# Mutating a nanobody against an ArsR family regulator

The starting design is a 121-residue nanobody (VHH) modelled against an ArsR family transcriptional regulator from unclassified Alphaproteobacteria. All structures and binding effects described here are predicted by computation, and none has been measured.

Target sequence, possibly a single domain: MEIKSAAASLTALGHEGRLVVYRRLVRAGPAGLAAGVLAREVGLAPNTLSASLKVLVHAGLVTSRRDGRSVVYAAAFDHMATLIAYLVENCCLEAIALPSCIVAEGMS

Starting design: QVQLQESGGGVVGPGGSLRLACAFSGRTSNVVQDAWFRQTPGEERDFVAAILRKTGLTSYGDFVEGRFTITRDNAKNTVNLQMNFLKPEDTADYYCAAFERTTPYEEELYWGQGTQVTVSS

The two are predicted to dock like this:
């Protein structure tokens, strides 16, 4: 992960309304939620939610998929895992390399 | 495109155990997450368990309560669900799923055909 990508992700999360939206999607798990359900559950107007989702999607924190005629949003757990690994890589940081020292084991 | 095939379903008494397997074939290079879901007739699919391919991190639905374990065998390209202490409420069709990252912003979800688990009293 590059520092610009990490900074963009943190900037997107650094807003109370967007953080509420993001955390509700985390609770939904990989199944995600359709925008209408999400708007009602977090108490946001549709236009406000749409703006928040756009920011979160462009930061790589949320993904979308089609489910029939609906669009479903989910937290990008793979991106979040990578972001956390980047942030805690202090023991092995020599600048530009991604954190192999965290070693998210492919061993299971 | 990725193809998924479940196996290991069956009939078991309450408190019993079953092990489900899901074999992946075809193009899987962009799959980032594997999961199990379950469905009873007339209901939406419920999230059971997931595993991230890169990190091995796992997550579970709240109803699992520590009874199920998802694991992945990278060499065999399979994901397994060990189910212990089964309850009648766990009776459902179980589906494996693959989450493919198609763009930085979008994913595509692929499903297997399902395997039935029946826990009879």
């Amino acid at each position: 992960m590059e520092i610009k990508s990490a900074a963009a992700s943190l900037t997107a999360l650094g807003h109370e309304g967007r953080l509420v939206v993001y955390r509700r999607l985390v609770r939904a798990g990989p199944a995600g939620l359709a925008a209408g359900v999400l708007a009602r559950e977090v108490g946001l107007a549709p236009n406000t939610l749409s703006a928040s989702l756009k920011v979160l999607v462009h930061a790589g924190l949320v993904t979308s998929r089609r489910d029939g005629r609906s669009v479903v949003y989910a937290a990008a757990f793979d991106h979040m895992a990578t972001l956390i690994a980047y942030l805690v890589e202090n023991c092995c940081l020599e600048a530009i390399a991604l954190p192999s020292c965290i070693v998210a084991e492919g061993m299971s | 495109q990725v193809q998924l095939q479940e196996s290991g379903g069956g009939v078991v008494g309450p408190g019993g155990s079953l092990r489900l397997a899901c074999a992946f074939s075809g193009r899987t290079s962009n799959v980032v997450q594997d999961a199990w879901f379950r469905q009873t007739p007339g209901e939406e699919r419920d999230f059971v368990a997931a595993i991230l391919r890169k990190t091995g991190l796992t997550s579970y639905g709240d109803f699992v309560e520590g009874r199920f374990t998802i694991t992945r065998d990278n060499a065999k390209n399979t994901v397994n669900l060990q189910m212990n202490f089964l309850k009648p409420e766990d009776t459902a069709d179980y589906y494996c799923a693959a989450f493919e990252r198609t763009t930085p912003y979008e994913e595509e979800l692929y499903w297997g055909q399902g395997t039935q688990v029946t826990v009879s009293s």

Residues are numbered sequentially along each chain, not by an antibody scheme. The binder's CDR3 lies along a target strand, where Y105 and E107 form backbone hydrogen bonds with target S64. Binder Y105 also rests against target V57 and H58, while E107 hydrogen-bonds to target T63 and forms a salt bridge with target R65, which binder L109 touches too.

Binder Q33, F37, F47 and F99 gather around the target loop containing P30 and A31. On a target helix, F77 meets binder L52, and D78 meets binder V32, L52 and R101. Each design below is made from, and compared with, the parent sequence, meaning the best design so far.

## 1. L52E/G56A

Q: Binder L52 rests against target F77 and D78, while G56 has no steady contact. If I introduce L52E/G56A, what happens to binding?

A: Predicted binding decreases sharply, and the nanobody can no longer be placed reliably. A negative charge beside target D78 is a plausible cause, although the two mutations are not separated.

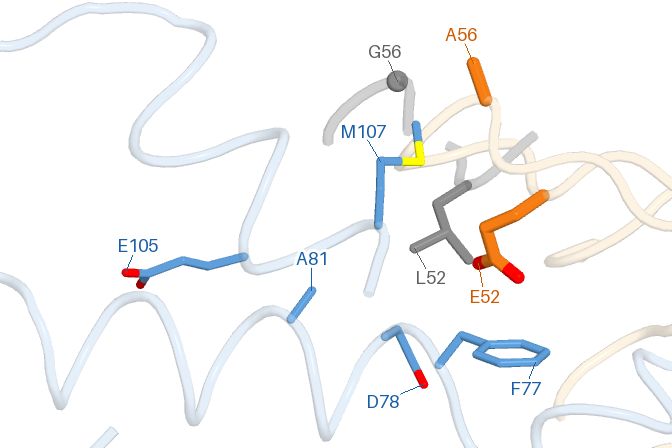
L52E/G56A near target F77, D78 and A81, with old side chains in gray, new ones in orange and target residues in blue. Only one of the repeated predictions is pictured each time, with dashes for its possible hydrogen bonds; only those that persist from model to model count as bonds in the text.

## 2. Y105F/L109F

Q: Binder Y105 lies against target V57 and H58, and L109 against target R65. Should I expect Y105F/L109F to leave binding intact, or change it?

A: Expect a change, much for the worse. No dependable binding arrangement emerges. One mutation removes a hydroxyl and the other adds a bulky ring, and either could be responsible.

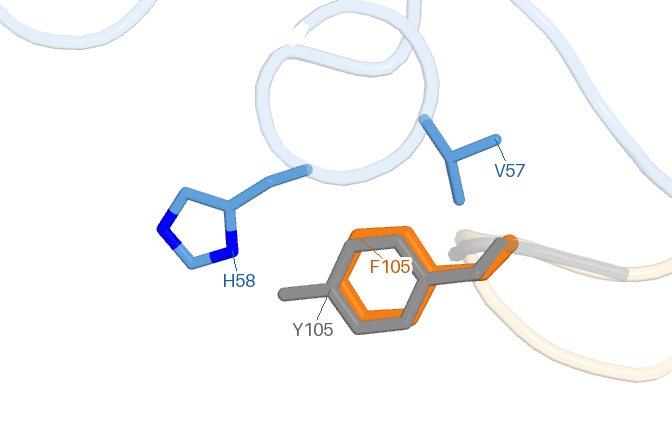
Y105F beside target V57 and H58.

## 3. R101T/E106V

Q: Binder R101 forms a salt bridge with target D78, and E106 only grazes target S64. Up, down or flat: where does R101T/E106V send binding?

A: Far down in the prediction, with the binder's position left uncertain. Threonine is short and neutral, so loss of the salt bridge is a likely cause, though E106V may contribute.

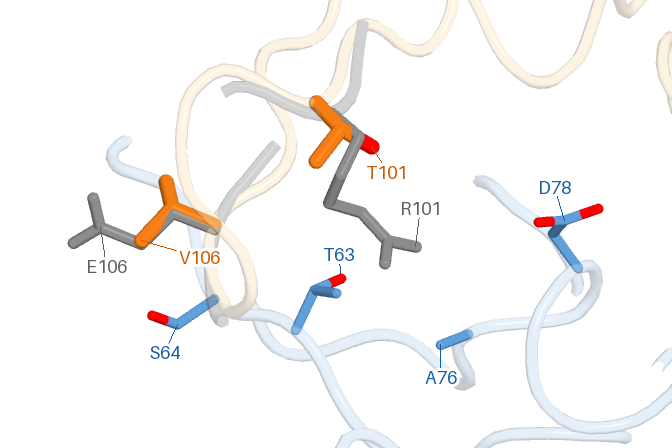
R101T/E106V with target T63, S64, A76 and D78.

## 4. Q33V/Y105V

Q: Binder Q33 touches target P30, while Y105 covers target V57 and H58. Does Q33V/Y105V damage binding?

A: It does; predicted binding suffers badly, and no convincing complex forms. Valine probably cannot cover the surface that the tyrosine ring does, but the shorter side chain at binder position 33 could also matter.

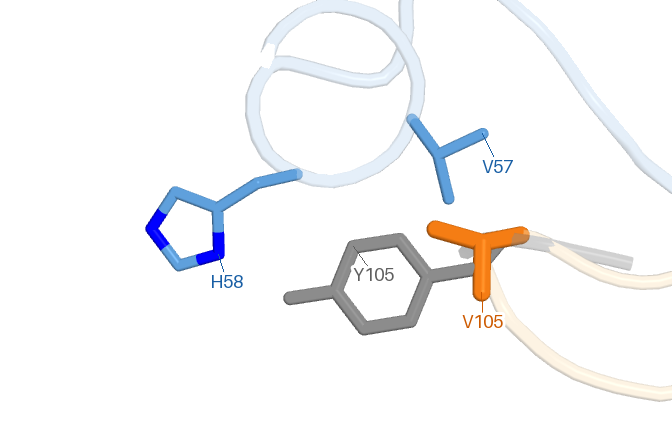
Y105V beside target V57 and H58.

## 5. R101S

Q: Suppose R101S were introduced alone, replacing the binder arginine paired with target D78. What would happen to binding?

A: It would probably weaken greatly. The model finds no reliable placement, and this time a single mutation is responsible. Serine can form hydrogen bonds, but it seems to lack the reach and charge this site needs.

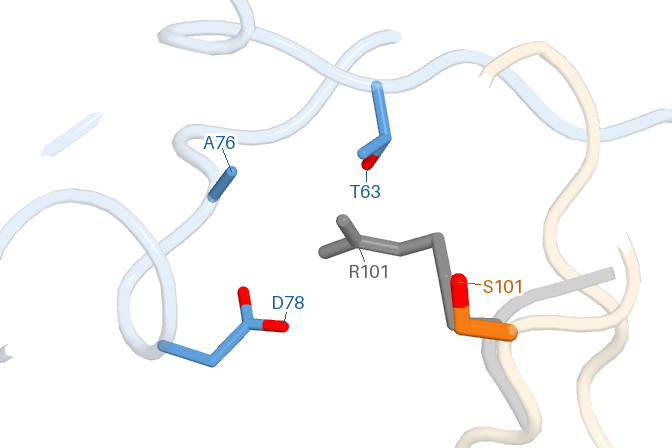
R101S laid onto the parent's pose, with target T63, A76 and D78.

## 6. F99L

Q: Binder F99, in CDR3, sits against target P30. If I introduce F99L, what happens to binding?

A: Computed binding decreases steeply, leaving no trustworthy pose. Leucine is still hydrophobic, so shape appears to matter. Proline often packs well against the flat face of an aromatic ring, which a branched leucine cannot offer.

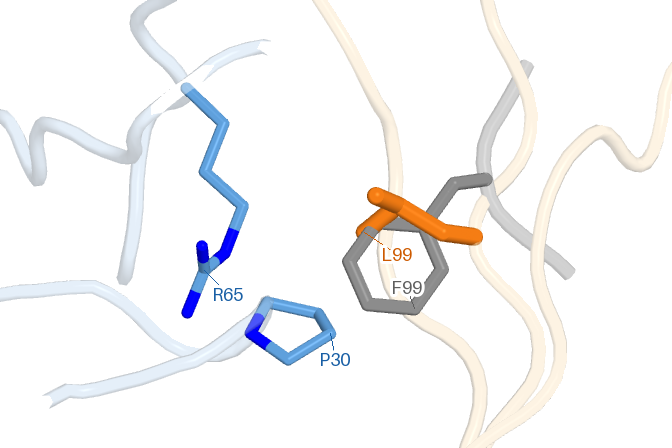
F99L with target P30 and R65.

## 7. R101P

Q: Should I expect R101P, at the binder's salt bridge to target D78, to leave binding intact or change it?

A: Expect a large change for the worse, with no settled position on the target. The missing charge pair is again a likely cause, and proline may also constrain the CDR3 backbone.

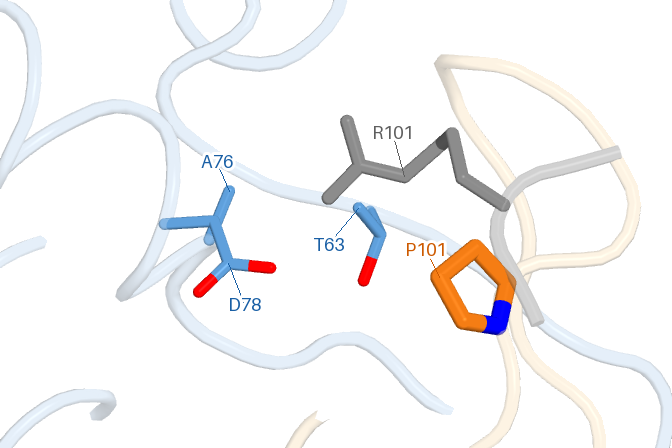
R101P with target T63, A76 and D78.

## 8. L52F/K54R

Q: Binder L52 contacts target F77 and D78, whereas K54 has no lasting partner. Does L52F/K54R move binding up or down, or leave it flat?

A: Predicted binding goes far down, and the docking becomes uncertain. K54R keeps its positive charge, so the likelier explanation is that a rigid ring fits poorly in leucine's space, though the pair cannot establish this.

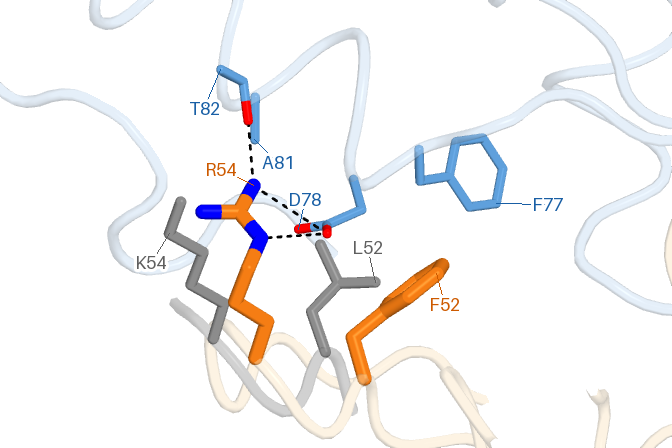
L52F/K54R with target F77, D78, A81 and T82.

## 9. L52N/R101K

Q: Binder L52 and R101 both meet target D78, and L52 also touches target F77. Does L52N/R101K damage binding?

A: It does; modelled binding suffers severely, and no clear interface remains. Asparagine would put a polar amide beside the target's aromatic ring, while lysine keeps the charge but lacks arginine's forked hydrogen-bonding group. Either might explain the loss.

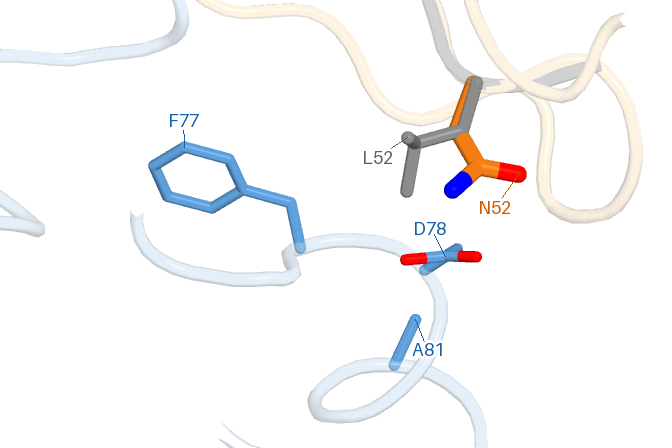
L52N laid onto the parent's pose, with target F77, D78 and A81.

## 10. L109Q

Q: Suppose L109Q replaced the binder leucine that leans on target R65. What would happen to binding?

A: Probably little change, according to the prediction, and the mutation is not kept. Q109 still touches target R65 and hydrogen-bonds to it and to the backbone of target A31. The pose shifts, bringing binder F37 and A50 against target P30 and binder F47 against target G29. However, binder V32 leaves target D78, and E107 loses its hydrogen bond to target T63 and its packing against target R65. The gains and losses appear to cancel.

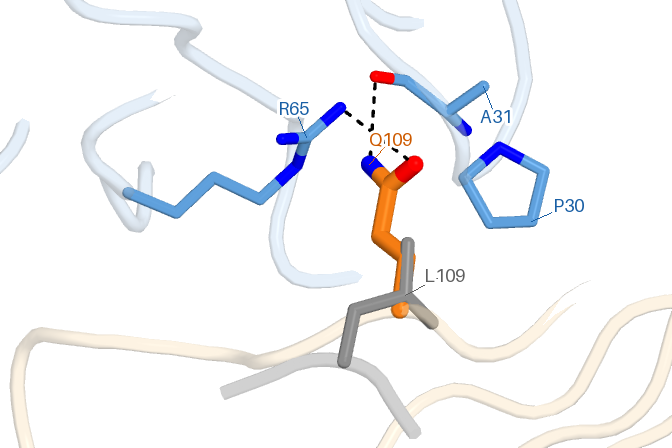
L109Q with target P30, A31 and R65.

## 11. Y105W/E106T

Q: Binder Y105 rests on target V57 and H58, and E106 brushes target S64. If I introduce Y105W/E106T, what happens to binding?

A: Predicted binding decreases. W105 retains the packing and the backbone bond to target S64, and adds a hydrogen bond to the backbone of target H58. T106 still only brushes target S64. These contacts do not explain the decline.

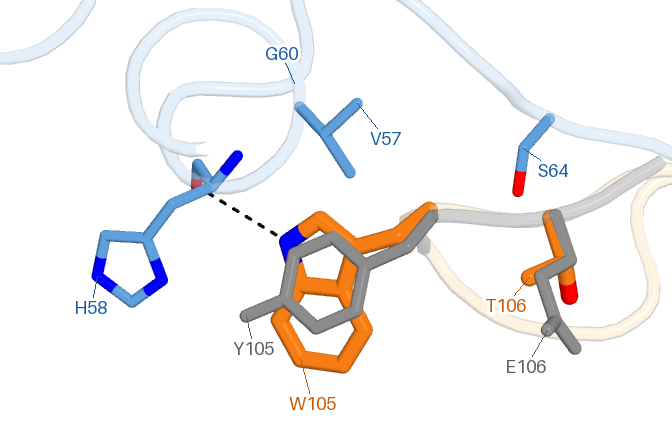
Y105W/E106T with target V57, H58, G60 and S64.

## 12. R101T

Q: Binder R101 pairs with target D78. Should I expect R101T on its own to leave binding intact, or change it?

A: Expect it to become much worse, with no credible pose. R101T therefore suffices for a loss like that of design 3, without E106V. Together with the serine and proline results, this points to the salt bridge as an anchor.

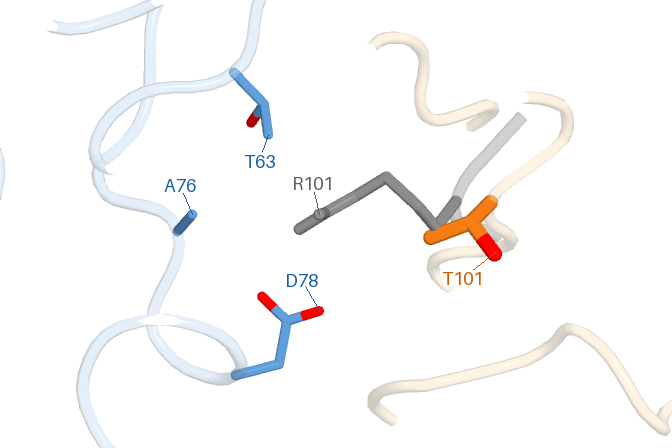
R101T laid onto the parent's pose, with target T63, A76 and D78.

## 13. Q33M/T55M

Q: Binder Q33 touches target P30, while T55 scarcely reaches target A81, A104 and E105. Up, down or flat: how does binding respond to Q33M/T55M?

A: Up, as predicted by the model, and this becomes the parent sequence. M33 keeps the contact with target P30, M55 settles against target A81, and binder Y105 gains a hydrogen bond to target H58. Flexible, nonpolar methionine plausibly suits both proline and alanine, but neither mutation can be credited alone.

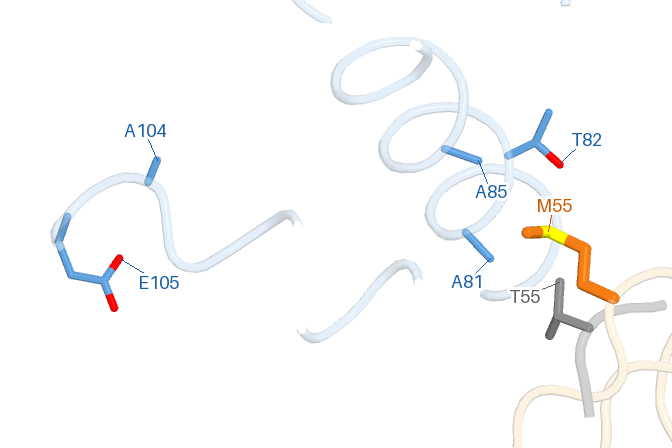
T55M with target A81, T82, A85, A104 and E105.

## 14. L109V

Q: In the new parent sequence, binder L109 lies against target R65. Does L109V damage binding?

A: It doesn't; computed binding is stable, and the parent sequence stays as it is. The smaller valine still reaches target R65. As with glutamine, the result suggests that this contact does not specifically require leucine.

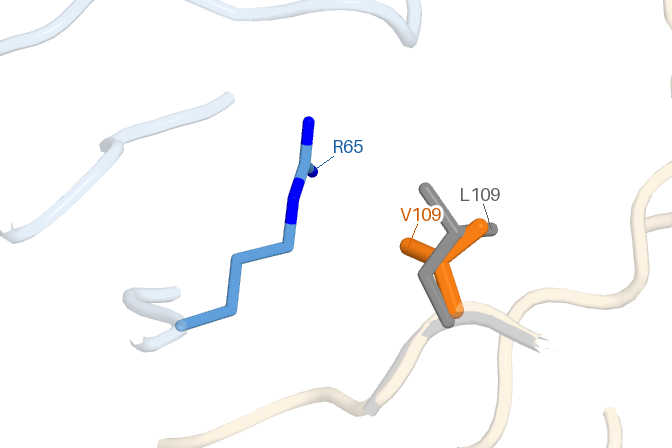
L109V beside target R65.

## 15. L52A

Q: Suppose L52A shortened the binder side chain that meets target F77 and D78. What would happen to binding?

A: It would be expected to weaken greatly, and the complex is no longer modelled with confidence. This design isolates position 52. Alanine probably leaves a gap against the target helix, consistent with a site that needs leucine's size and shape as well as its nonpolar character.

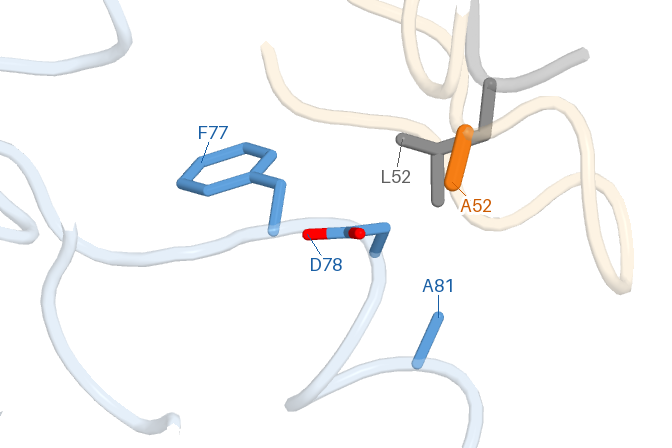
L52A with target F77, D78 and A81.

## 16. V32R/L52F

Q: Binder V32 touches target D78, and L52 touches target F77 and D78. If I introduce V32R/L52F, what happens to binding?

A: Predicted binding decreases heavily, with no reliable fit. Arginine could in principle pair with target D78, but binder R101 already does, and two larger side chains may crowd the site. Both designs containing L52F fare badly, although neither tests it alone.

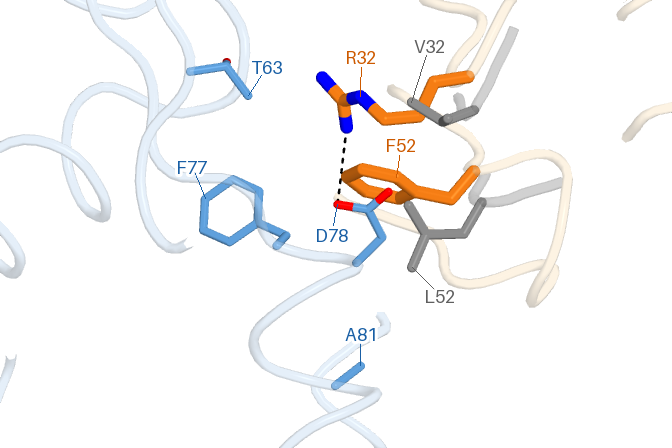
V32R/L52F with target T63, F77, D78 and A81.

## 17. L57W/F99Y

Q: Binder L57 makes only glancing contact with target A81, and F99 lies on target P30. Should I expect L57W/F99Y to leave binding intact, or change it?

A: Expect a change for the better; both mutations join the parent sequence. W57 spreads across target A81 and I84. Y99 keeps the ring against target P30, which F99L gave up, and adds a hydrogen bond to that proline's backbone. The broader nonpolar contact, the new bond or both may account for the gain.

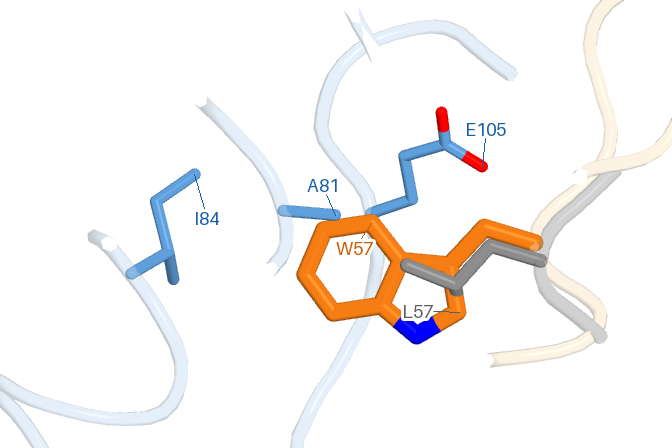
L57W with target A81, I84 and E105.

## 18. S59Y

Q: Binder S59, in CDR2, has no consistent contact with the target. Is binding up, down or flat with S59Y?

A: Predicted binding is up, and S59Y is carried forward. Y59 packs against target F77, which binder L52 also touches. The aromatic side chain probably spans a distance that serine cannot, extending the nonpolar contact along the helix.

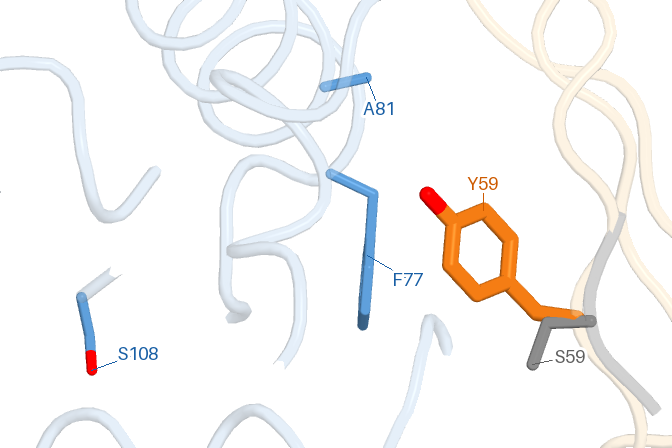
S59Y with target F77, A81 and S108.

## 19. T102I

Q: Suppose T102I were introduced at a binder CDR3 position with no steady target contact. What would happen to binding?

A: Little change is predicted, and the mutation is not kept. I102 also finds no regular partner, so its added nonpolar surface presumably has nothing to pack against.

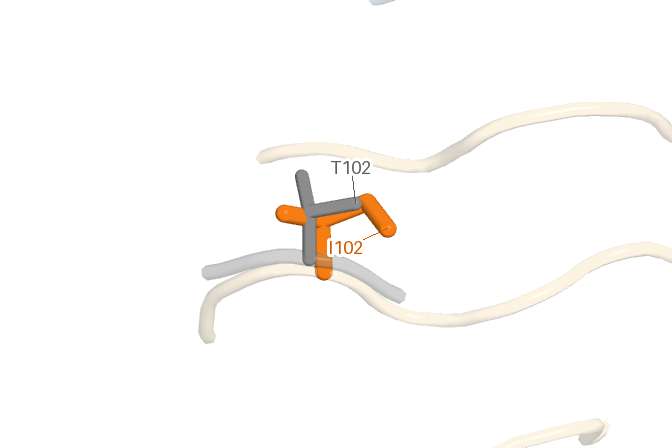
T102I, with no target residue close enough to be drawn.

## The resulting design and what the target favors

The best overall is design 18, which carries Q33M/T55M/L57W/S59Y/F99Y. Its predicted binding is far better than that of the starting design, though its interface is modelled with only moderate confidence.

Final sequence: QVQLQESGGGVVGPGGSLRLACAFSGRTSNVVMDAWFRQTPGEERDFVAAILRKMGWTYYGDFVEGRFTITRDNAKNTVNLQMNFLKPEDTADYYCAAYERTTPYEEELYWGQGTQVTVSS

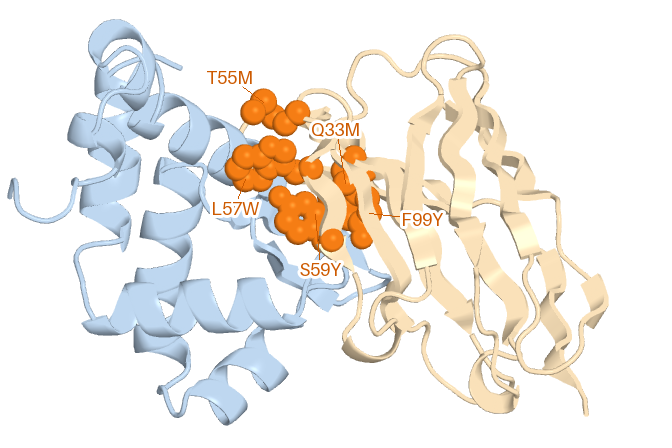
The whole final complex, with the target in pale blue, the binder in pale orange and side chains that differ from the start as orange spheres.

The predictions favor a binder that keeps arginine at 101 to pair with target D78, leucine at 52 against target F77 and D78, and an aromatic ring at 99 over target P30. The best design also retains binder Y105 and E107 along the target strand at S64, and F37 and F47 at the target loop, although E107, F37 and F47 are never varied.

Around that core, the predictions favor larger nonpolar or aromatic CDR2 side chains that reach the target helix: M55 on target A81, W57 on target A81 and I84, and Y59 on target F77. Only Y59 is shown to help by itself, since M55 arrives with M33 and W57 with Y99. Binder position 109 accepts glutamine or valine, and 102 accepts isoleucine, without predicted benefit.

The predictions argue against short, uncharged residues at binder position 101, alanine at 52 and leucine at 99. On the weaker evidence of paired mutations, they also disfavor acidic, polar or bulkier residues at 52 and replacing the tyrosine at 105.